Q: The target is the nucleoid-associated protein GJW-30_1_04143 from Alphaproteobacteria: MNIMDMMKQAAQLKSKMEEMQASLEHIEVSGLAGGGLVTVTLNGKMELKGISVDASLLKPEEKEIVEDLIVAAHADARRKSEAVMAEKTKELTGGLPLPPGFKL

The starting binder is a nanobody: QVQLVESGGGLVQPGGSLRLSCVASGFTFVLDSIKYYGWFRQAPGKEREGLSLISRKSGSITSYSDSVKGRFTISRDNAKNTVYLQMNSLKPEDTAVYYCVAFPFLSGTLREYWGQGTQVTVSS

This is the structural model for those sequences.
């Protein structure tokens, strides 16, 4: 592979990475806890977009379990979001390292 | 790790009763960290339904699913690390696989471990 081919491939990769970075807020991932009784939704920037709590948990005495399950669902959503971003990066780079300055 | 083994399922006639049991086993520090037990069920072609959760420490019980309220009762025996589901006045629509769940608090978050499930069939 000659130098001009390498420069063309790098430019194409940079363009695709910039497009993906601009679209991160539109990628949503949901984490679940308590068998789905609580769901937390994050976007690709790890911003919290929503929380869903089953109505069976909406009593004052259920405060602690709801809080516990929100924390657990958020952790699950974060793991899933990180996995989605890692897979998209791998697909774009063909397994090659990211250029300096690009982040998920 | 928590291993959960359900028992007490089977075939029963409408109007009948069953008592499900679920024994939790594992390292003592993990078992002592369990904050909640729960029962869920899944009928063929349907979404999994949460029936009720029980606090291991206090015995406090969450609202039952409307489909089972007044007929099913969750309880636990902490000395045996066992959770129960008493099912009375069974109906054909109660036919499902029943799962027990344990929720230990580990590494700063509530974890969940599921049993393999036990089949309950209510003939109509």
């Amino acid at each position: 592979m000659n130098i001009m081919d390498m420069m063309k491939q790098a430019a194409q990769l940079k363009s695709k990475m910039e497009e993906m970075q601009a679209s991160l807020e539109h990628i949503e991932v949901s984490g679940l806890a308590g068998g789905g009784l609580v769901t937390v939704t994050l976007n690709g920037k790890m911003e919290l977009k929503g929380i869903s709590v089953d109505a069976s948990l909406l009593k004052p005495e259920e405060k602690e379990i709801v809080e516990d399950l929100i924390v657990a669902a958020h952790a699950d959503a974060r793991r899933k979001s990180e996995a989605v971003m890692a897979e998209k990066t791998k697909e774009l780079t063909g397994g090659l390292p990211l250029p300096p300055g690009f982040k998920l | 790790q928590v291993q959960l083994v359900e028992s007490g399922g089977g075939l029963v006639q409408p109007g009948g009763s069953l008592r499900l049991s679920c024994v939790a086993s594992g390292f003592t520090f993990v078992l002592d960290s369990i904050k909640y037990y729960g029962w869920f069920r899944q009928a063929p072609g349907k979404e999994r339904e949460g029936l009720s959760l029980i606090s291991r420490k206090s015995g406090s019980i969450t609202s039952y699913s409307d489909s089972v309220k007044g007929r099913f009762t969750i309880s636990r025996d902490n000395a045996k690390n066992t959770v129960y589901l008493q099912m009375n006045s069974l109906k054909p629509e109660d036919t499902a696989v029943y799962y027990c769940v344990a929720f230990p608090f580990l590494s700063g978050t509530l974890r969940e471990y599921w049993g393999q499930g036990t089949q309950v069939t209510v003939s109509s």

With each chain numbered sequentially, not by an antibody scheme, where do they meet?

A: The site is a helical face of the target, where acidic E64 and D68 lie among nonpolar I65, L69, V71 and A72, together with loops carrying G34, G35, E61 and E62. The binder's CDR1 meets the helix, CDR2 reaches target L37, L57 and E62, and CDR3 spans the helix and the glycine loop. Binder framework residues F40 and W114 also rest on that loop. All structures and binding effects here are computed, not measured, and may be mistaken.

Q: Binder T109, in CDR3, grazes target V71 and A72. Is T109V likely to harm binding?

A: Yes, it is predicted to be harmful. The variant has no dependable placement on the target. Trading a hydroxyl for a methyl looks reasonable beside nonpolar residues, so the contacts don't explain the loss.

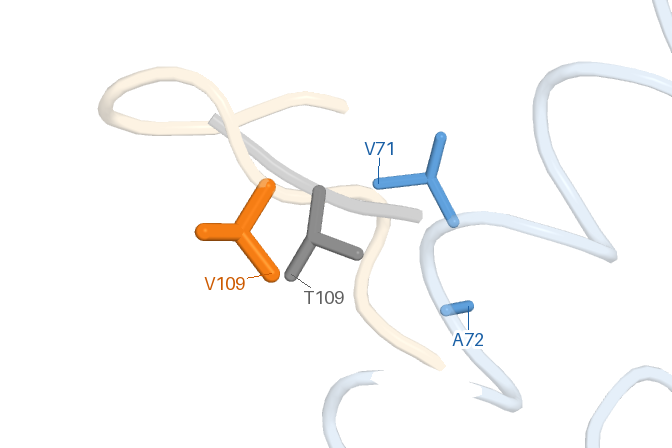
T109V beside target V71 and A72, with the old side chain gray, the new one orange and target residues blue. Each close-up shows one of several predicted models, with close polar atoms joined by dashes; a bond that most other predictions lack is treated as absent in the text.

Q: Binder T62 rests against target L57 and E62, while F105 has no lasting contact. Which direction does binding move with T62K+F105H?

A: Sharply downward, in the prediction, and the binding position becomes uncertain. Lysine may fit poorly where compact threonine sits, despite the nearby acid, but either mutation could be responsible.

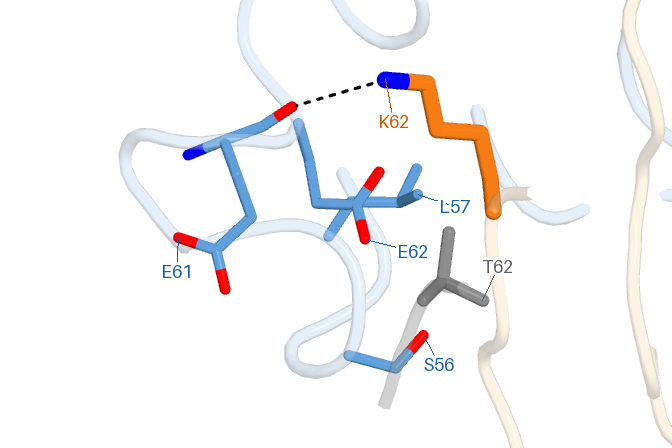
T62K with target S56, L57, E61 and E62.

Q: Binder Y36 lies against target I65 and hydrogen-bonds to its backbone and to D68. Binder F103 covers target G34, and G108 brushes target V71. True or false: Y36F+F103I+G108L and the starting design bind about equally?

A: False; the variant is predicted to bind far worse, with no reliable pose. Phenylalanine lacks tyrosine's hydrogen-bonding hydroxyl, a plausible cost, though the other mutations may contribute.

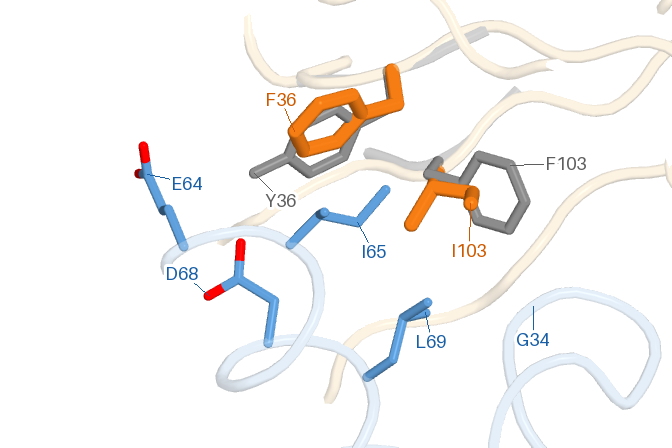
Y36F+F103I laid onto the earlier pose, near target G34, I65 and D68.

Q: Is binding worse or better with F103Q alone, replacing the ring over target G34?

A: Worse, as modelled, and the new contacts are unclear. Glycine leaves its backbone open to a broad nonpolar side chain, and polar glutamine probably makes a poorer cover.

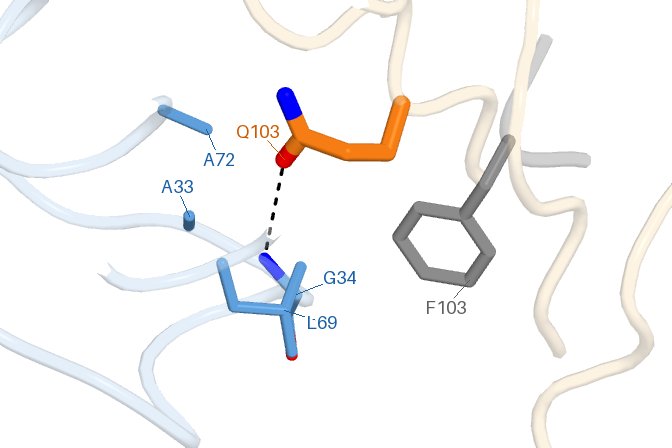
F103Q with target A33, G34, L69 and A72.

Q: Binder K35 forms salt bridges with target E64 and D68, Y36 holds target I65 and D68, and F105 has no regular partner. What would you expect K35R+Y36D+F105R to do to binding?

A: Probably weaken it. No convincing complex emerges. Aspartate removes the ring and brings negative charge toward target D68, which may repel it, but that effect isn't isolated.

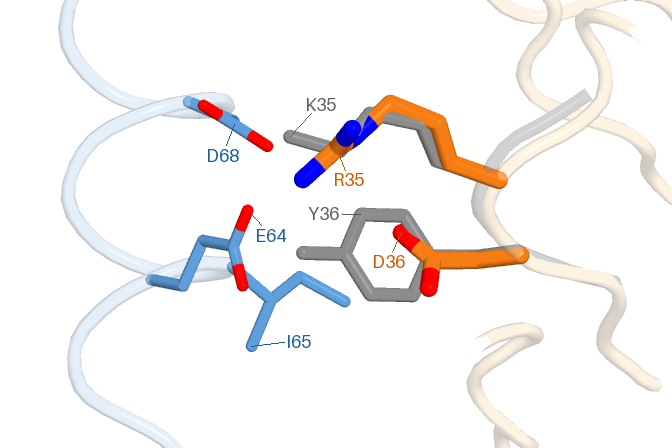
K35R+Y36D laid onto the earlier pose, near target E64, I65 and D68.

Q: Binder I61 just reaches target E62, and neither F105 nor R111 keeps a contact. Is I61F+F105R+R111P likely to be harmful?

A: Yes, likely very harmful, with no settled pose. Such sparse starting contacts explain little, though proline could distort CDR3 next to binder E112, which hydrogen-bonds to the target's glycine loop.

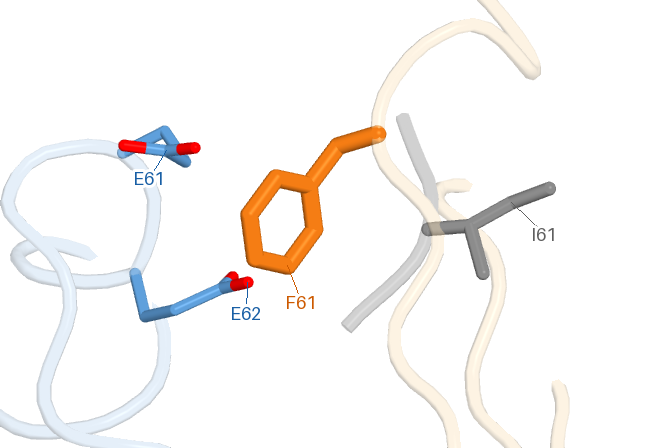
I61F laid onto the earlier pose, near target E61 and E62.

Q: Y36R+F103T+E112K replaces the tyrosine on target I65 and D68, the ring on target G34, and the glutamate bonded to the backbone of target G34 and G35. Which way does binding move?

A: Steeply downward, by prediction, and the binder cannot be placed with confidence. Lysine cannot accept hydrogen bonds as glutamate does, and both rings are gone, so several losses may add up.

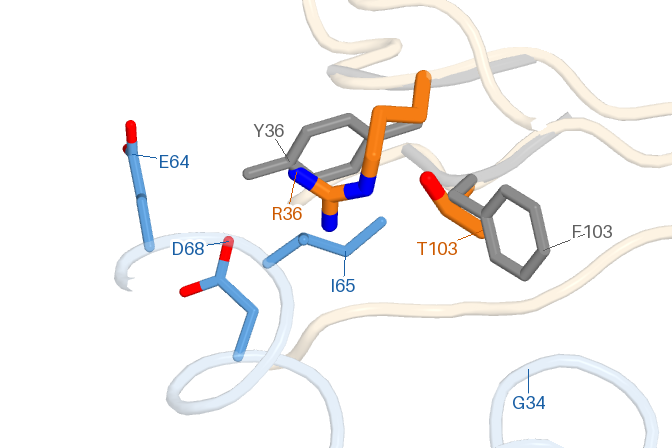
Y36R+F103T laid onto the earlier pose, near target G34, I65 and D68.

Q: Binder R56, in CDR2, makes no consistent target contact. True or false: R56K binds about as well as the starting design?

A: False; it is predicted to bind better and becomes the best design so far, so R56K carries forward. Lysine keeps the positive charge and also lacks a steady partner, leaving the gain unexplained by contacts.

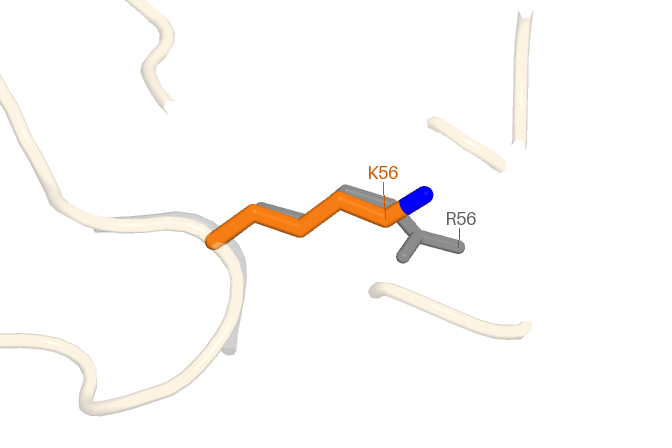
R56K, with no target residue close enough to draw.

Q: In that design, binder S60 hydrogen-bonds to target E62. Is binding worse or better with S60F?

A: Worse, the prediction says. The ring lies against target E61 and E62. Binder S63 shifts its hydrogen bonding from target S56 to E62, and Y36 loses its bond to the target I65 backbone. A nonpolar ring may be a poor substitute for a hydroxyl beside these acids.

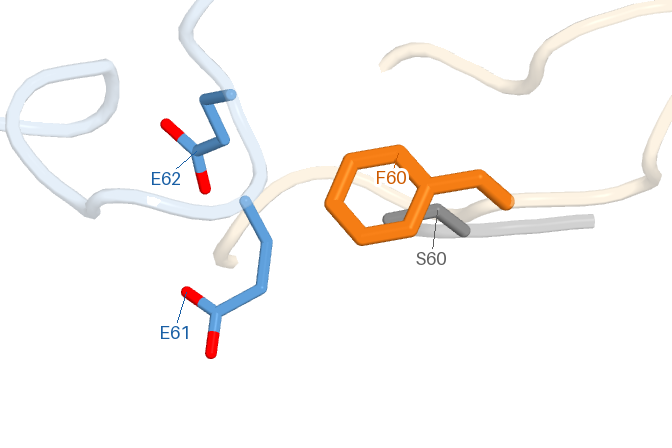
S60F with target E61 and E62.

Q: Neither binder V30 nor S55 touches the target steadily. What, if anything, should V30I+S55R do to binding?

A: Probably weaken it greatly. The variant finds no trustworthy pose, and the contacts reveal neither why nor which mutation matters.

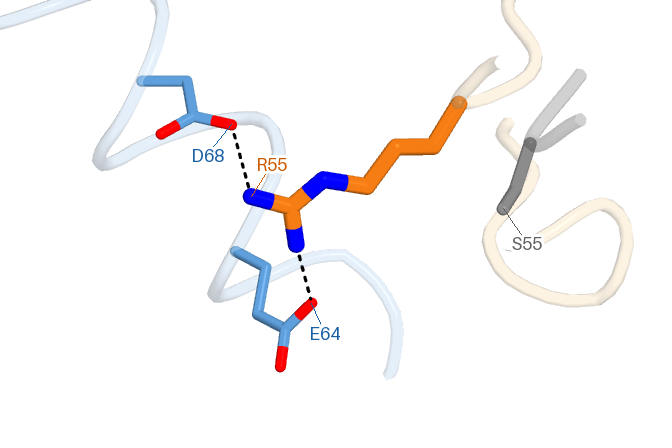
S55R with target E64 and D68.

Q: K35Q changes the lysine that pairs with target E64 and D68. Is it likely to hurt?

A: Yes, a large loss is predicted, and the placement becomes unreliable. Glutamine is polar but neutral, so this single mutation suggests that the acidic pair needs a positive partner.

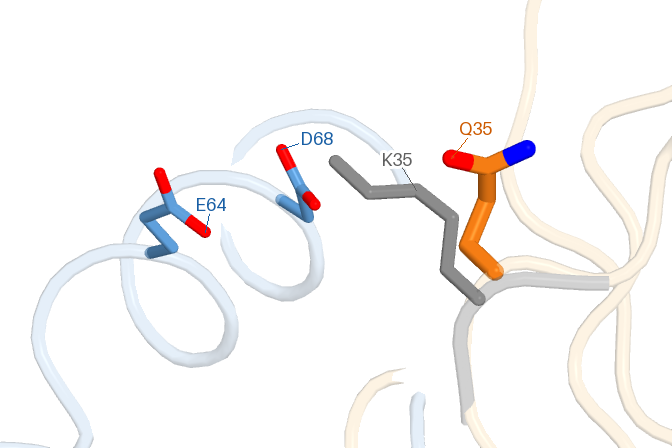
K35Q with target E64 and D68.

Q: K35Y+Y36W replaces that same lysine and the tyrosine on target I65 and D68. Where does binding go?

A: Far downward, as computed, with no clear pose. Losing the charge could be enough, given K35Q, so the effect of the bulkier tryptophan remains unknown.

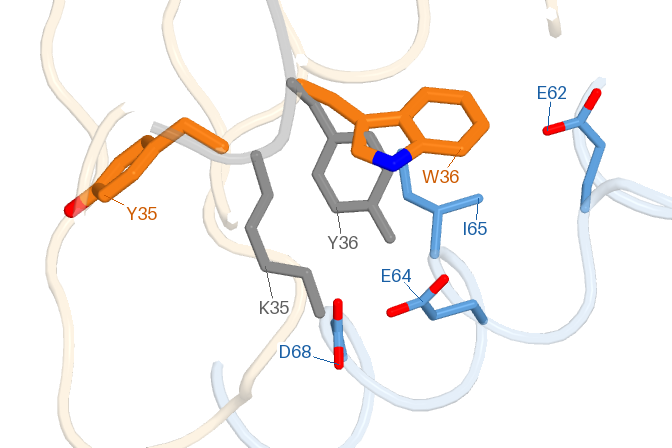
K35Y+Y36W laid onto the earlier pose, near target E64, I65 and D68.

Q: Binder Y36 hydrogen-bonds to target I65 and D68, while T109 skims target V71, A72 and A75. True or false: Y36F+T109A and the best design so far bind about equally?

A: False; predicted binding is much worse, and the complex is poorly defined. The missing tyrosine hydroxyl is again a suspect, although T109A prevents a clean attribution.

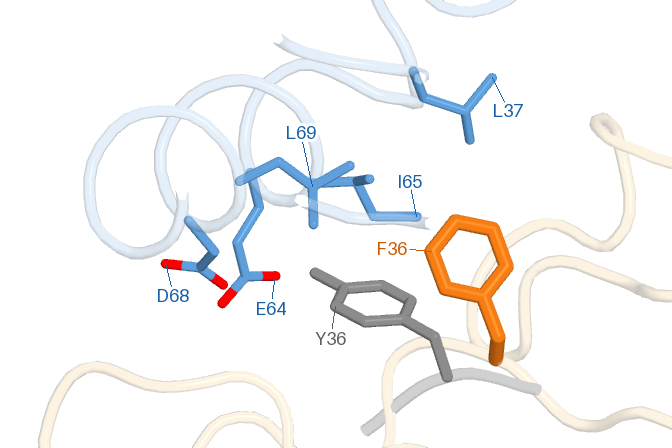
Y36F with target L37, E64, I65, D68 and L69.

Q: Binder F103 sits on target G34, and F105 still has no stable contact. Is binding worse or better with F103M+F105M?

A: Better, by prediction, and both join R56K in the best design so far. M103 keeps the contact with target G34, while M105 now leans on target D68. Flexible, nonpolar methionines may follow this surface more closely than rigid rings, though neither can take the credit alone.

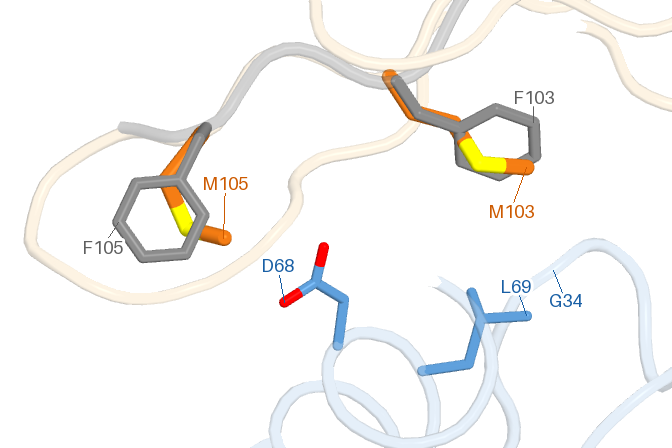
F103M+F105M with target G34, D68 and L69.

Q: Binder E112 now touches target A33 besides bonding to the G34 and G35 backbone, and Y36 still holds target I65 and D68. What would you expect from Y36M+E112N?

A: Probably much weaker binding, with no secure placement. Methionine cannot reproduce tyrosine's hydrogen bonds, and the shorter, neutral asparagine may fall short of the glycine loop. Either could account for it.

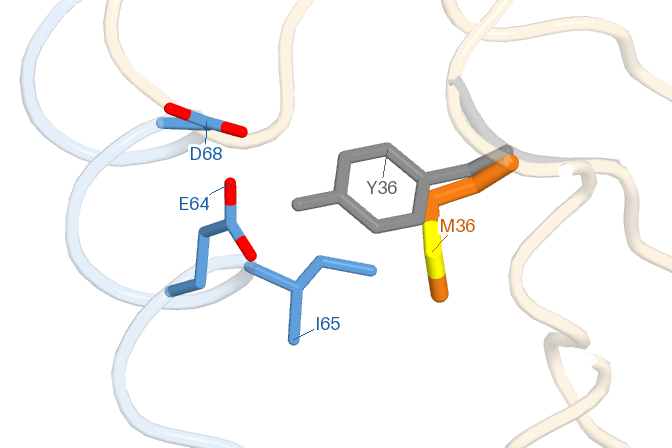
Y36M laid onto the earlier pose, near target E64, I65 and D68.

Q: Binder S55 has no steady partner, I61 brushes target E62, and T109 grazes target A72 and A75. Is S55R+I61P+T109V likely to be harmful?

A: No, likely beneficial, and all three carry forward. R55 forms a salt bridge with target E62 and a hydrogen bond to the E61 backbone. V109 settles against target A72, P61 only brushes target E62, and Y36 loses its bond to the target I65 backbone. The new charge pairing may help, but T109V alone and S55R with V30I both fare worse, so any benefit seems to depend on the surrounding residues.

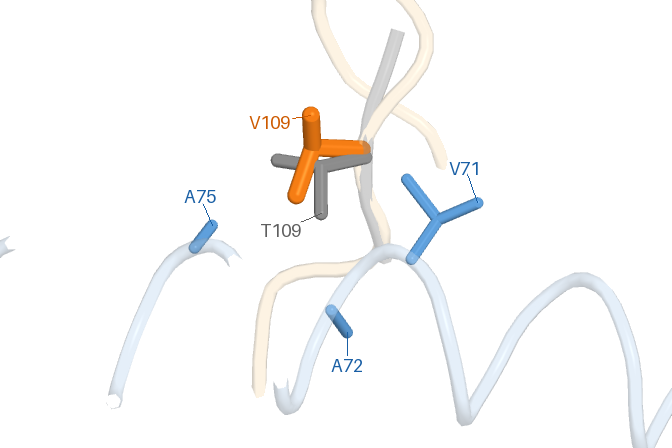
T109V with target V71, A72 and A75.

Q: Binder Y36 now engages target I65 and D68, R55 holds target E61 and E62, and V109 meets target A72. Which direction does binding move with Y36R+R55W+V109I?

A: Strongly downward, as modelled, without a credible pose. Tryptophan cannot keep the salt bridge, arginine may fit the tyrosine's place poorly, and isoleucine adds bulk. Their shares can't be separated.

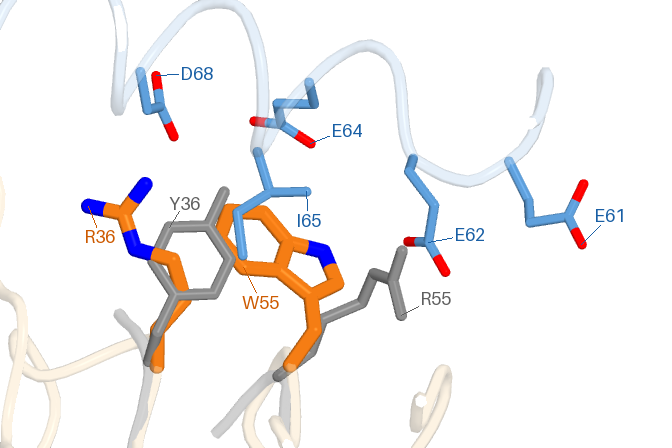
Y36R+R55W laid onto the earlier pose, near target E61, E62, I65 and D68.

Q: Y36H changes only the tyrosine that lies against target I65 and D68 and hydrogen-bonds to D68. True or false: it binds about as well as the best design so far?

A: False; it is predicted to bind far worse. Histidine still touches target I65 but loses both the packing and the hydrogen bond with D68. The shorter side chain probably cannot reach both.

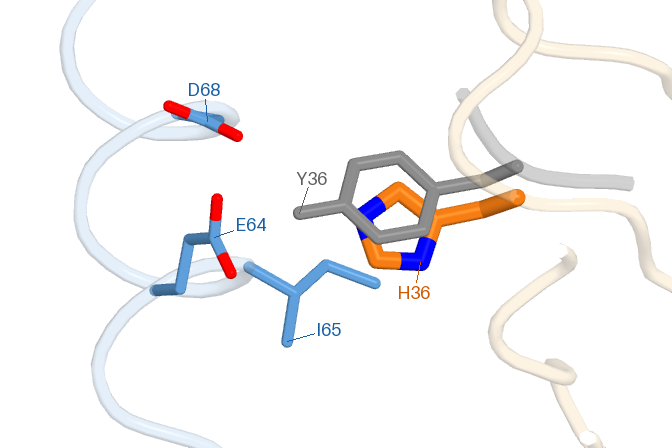
Y36H with target E64, I65 and D68.

Q: Y36R+L53T+G108S replaces that tyrosine, the leucine against target L37 and I65, and the glycine grazing target V71. Is binding worse or better?

A: Much worse, in the prediction, and the new contacts are uncertain. Smaller, more polar threonine may leave the nonpolar patch uncovered, though losing Y36 could be enough by itself.

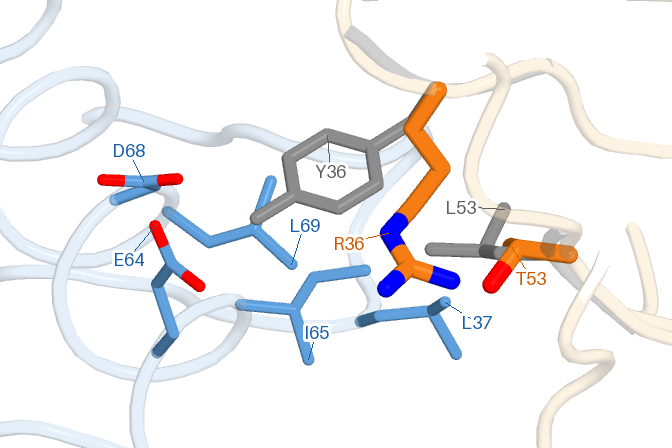
Y36R+L53T laid onto the earlier pose, near target L37, I65 and D68.

Q: Which design comes out best overall?

A: The one carrying S55R+R56K+I61P+F103M+F105M+T109V: QVQLVESGGGLVQPGGSLRLSCVASGFTFVLDSIKYYGWFRQAPGKEREGLSLIRKKSGSPTSYSDSVKGRFTISRDNAKNTVYLQMNSLKPEDTAVYYCVAMPMLSGVLREYWGQGTQVTVSS

It is predicted to bind far better than the start, with moderate confidence in its interface.

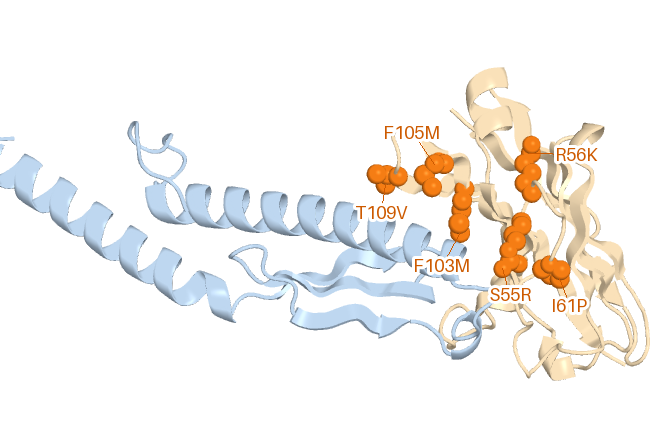
The final complex, with the target pale blue, the binder pale orange and side chains that differ from the start as orange spheres.

Q: What does this target want from a binder?

A: The predictions favor positive side chains facing its acids: binder K35 at target E64 and D68 and, in a suitable context, R55 at target E62. They also favor tyrosine at binder position 36, long enough to lie on target I65 while hydrogen-bonding to D68. Single mutations make K35 and Y36 the best-supported anchors.

At the target's glycine loop, the favored arrangement has binder E112 accepting backbone hydrogen bonds, with nonpolar cover from F40, M103 and W114. Along the helix, binder L53, M105, V109 and L110 supply nonpolar packing. The case for F40, L110 and W114 rests on modelled contacts alone, and the gains involving positions 55, 61, 103, 105 and 109 come only in combinations. Lysine is favored at 56 for no visible reason.

The predictions argue against neutralizing binder K35, replacing Y36, putting polar glutamine at 103 or swapping the S60 hydroxyl for a bulky ring. Less certainly, they also discourage changing E112 or L53.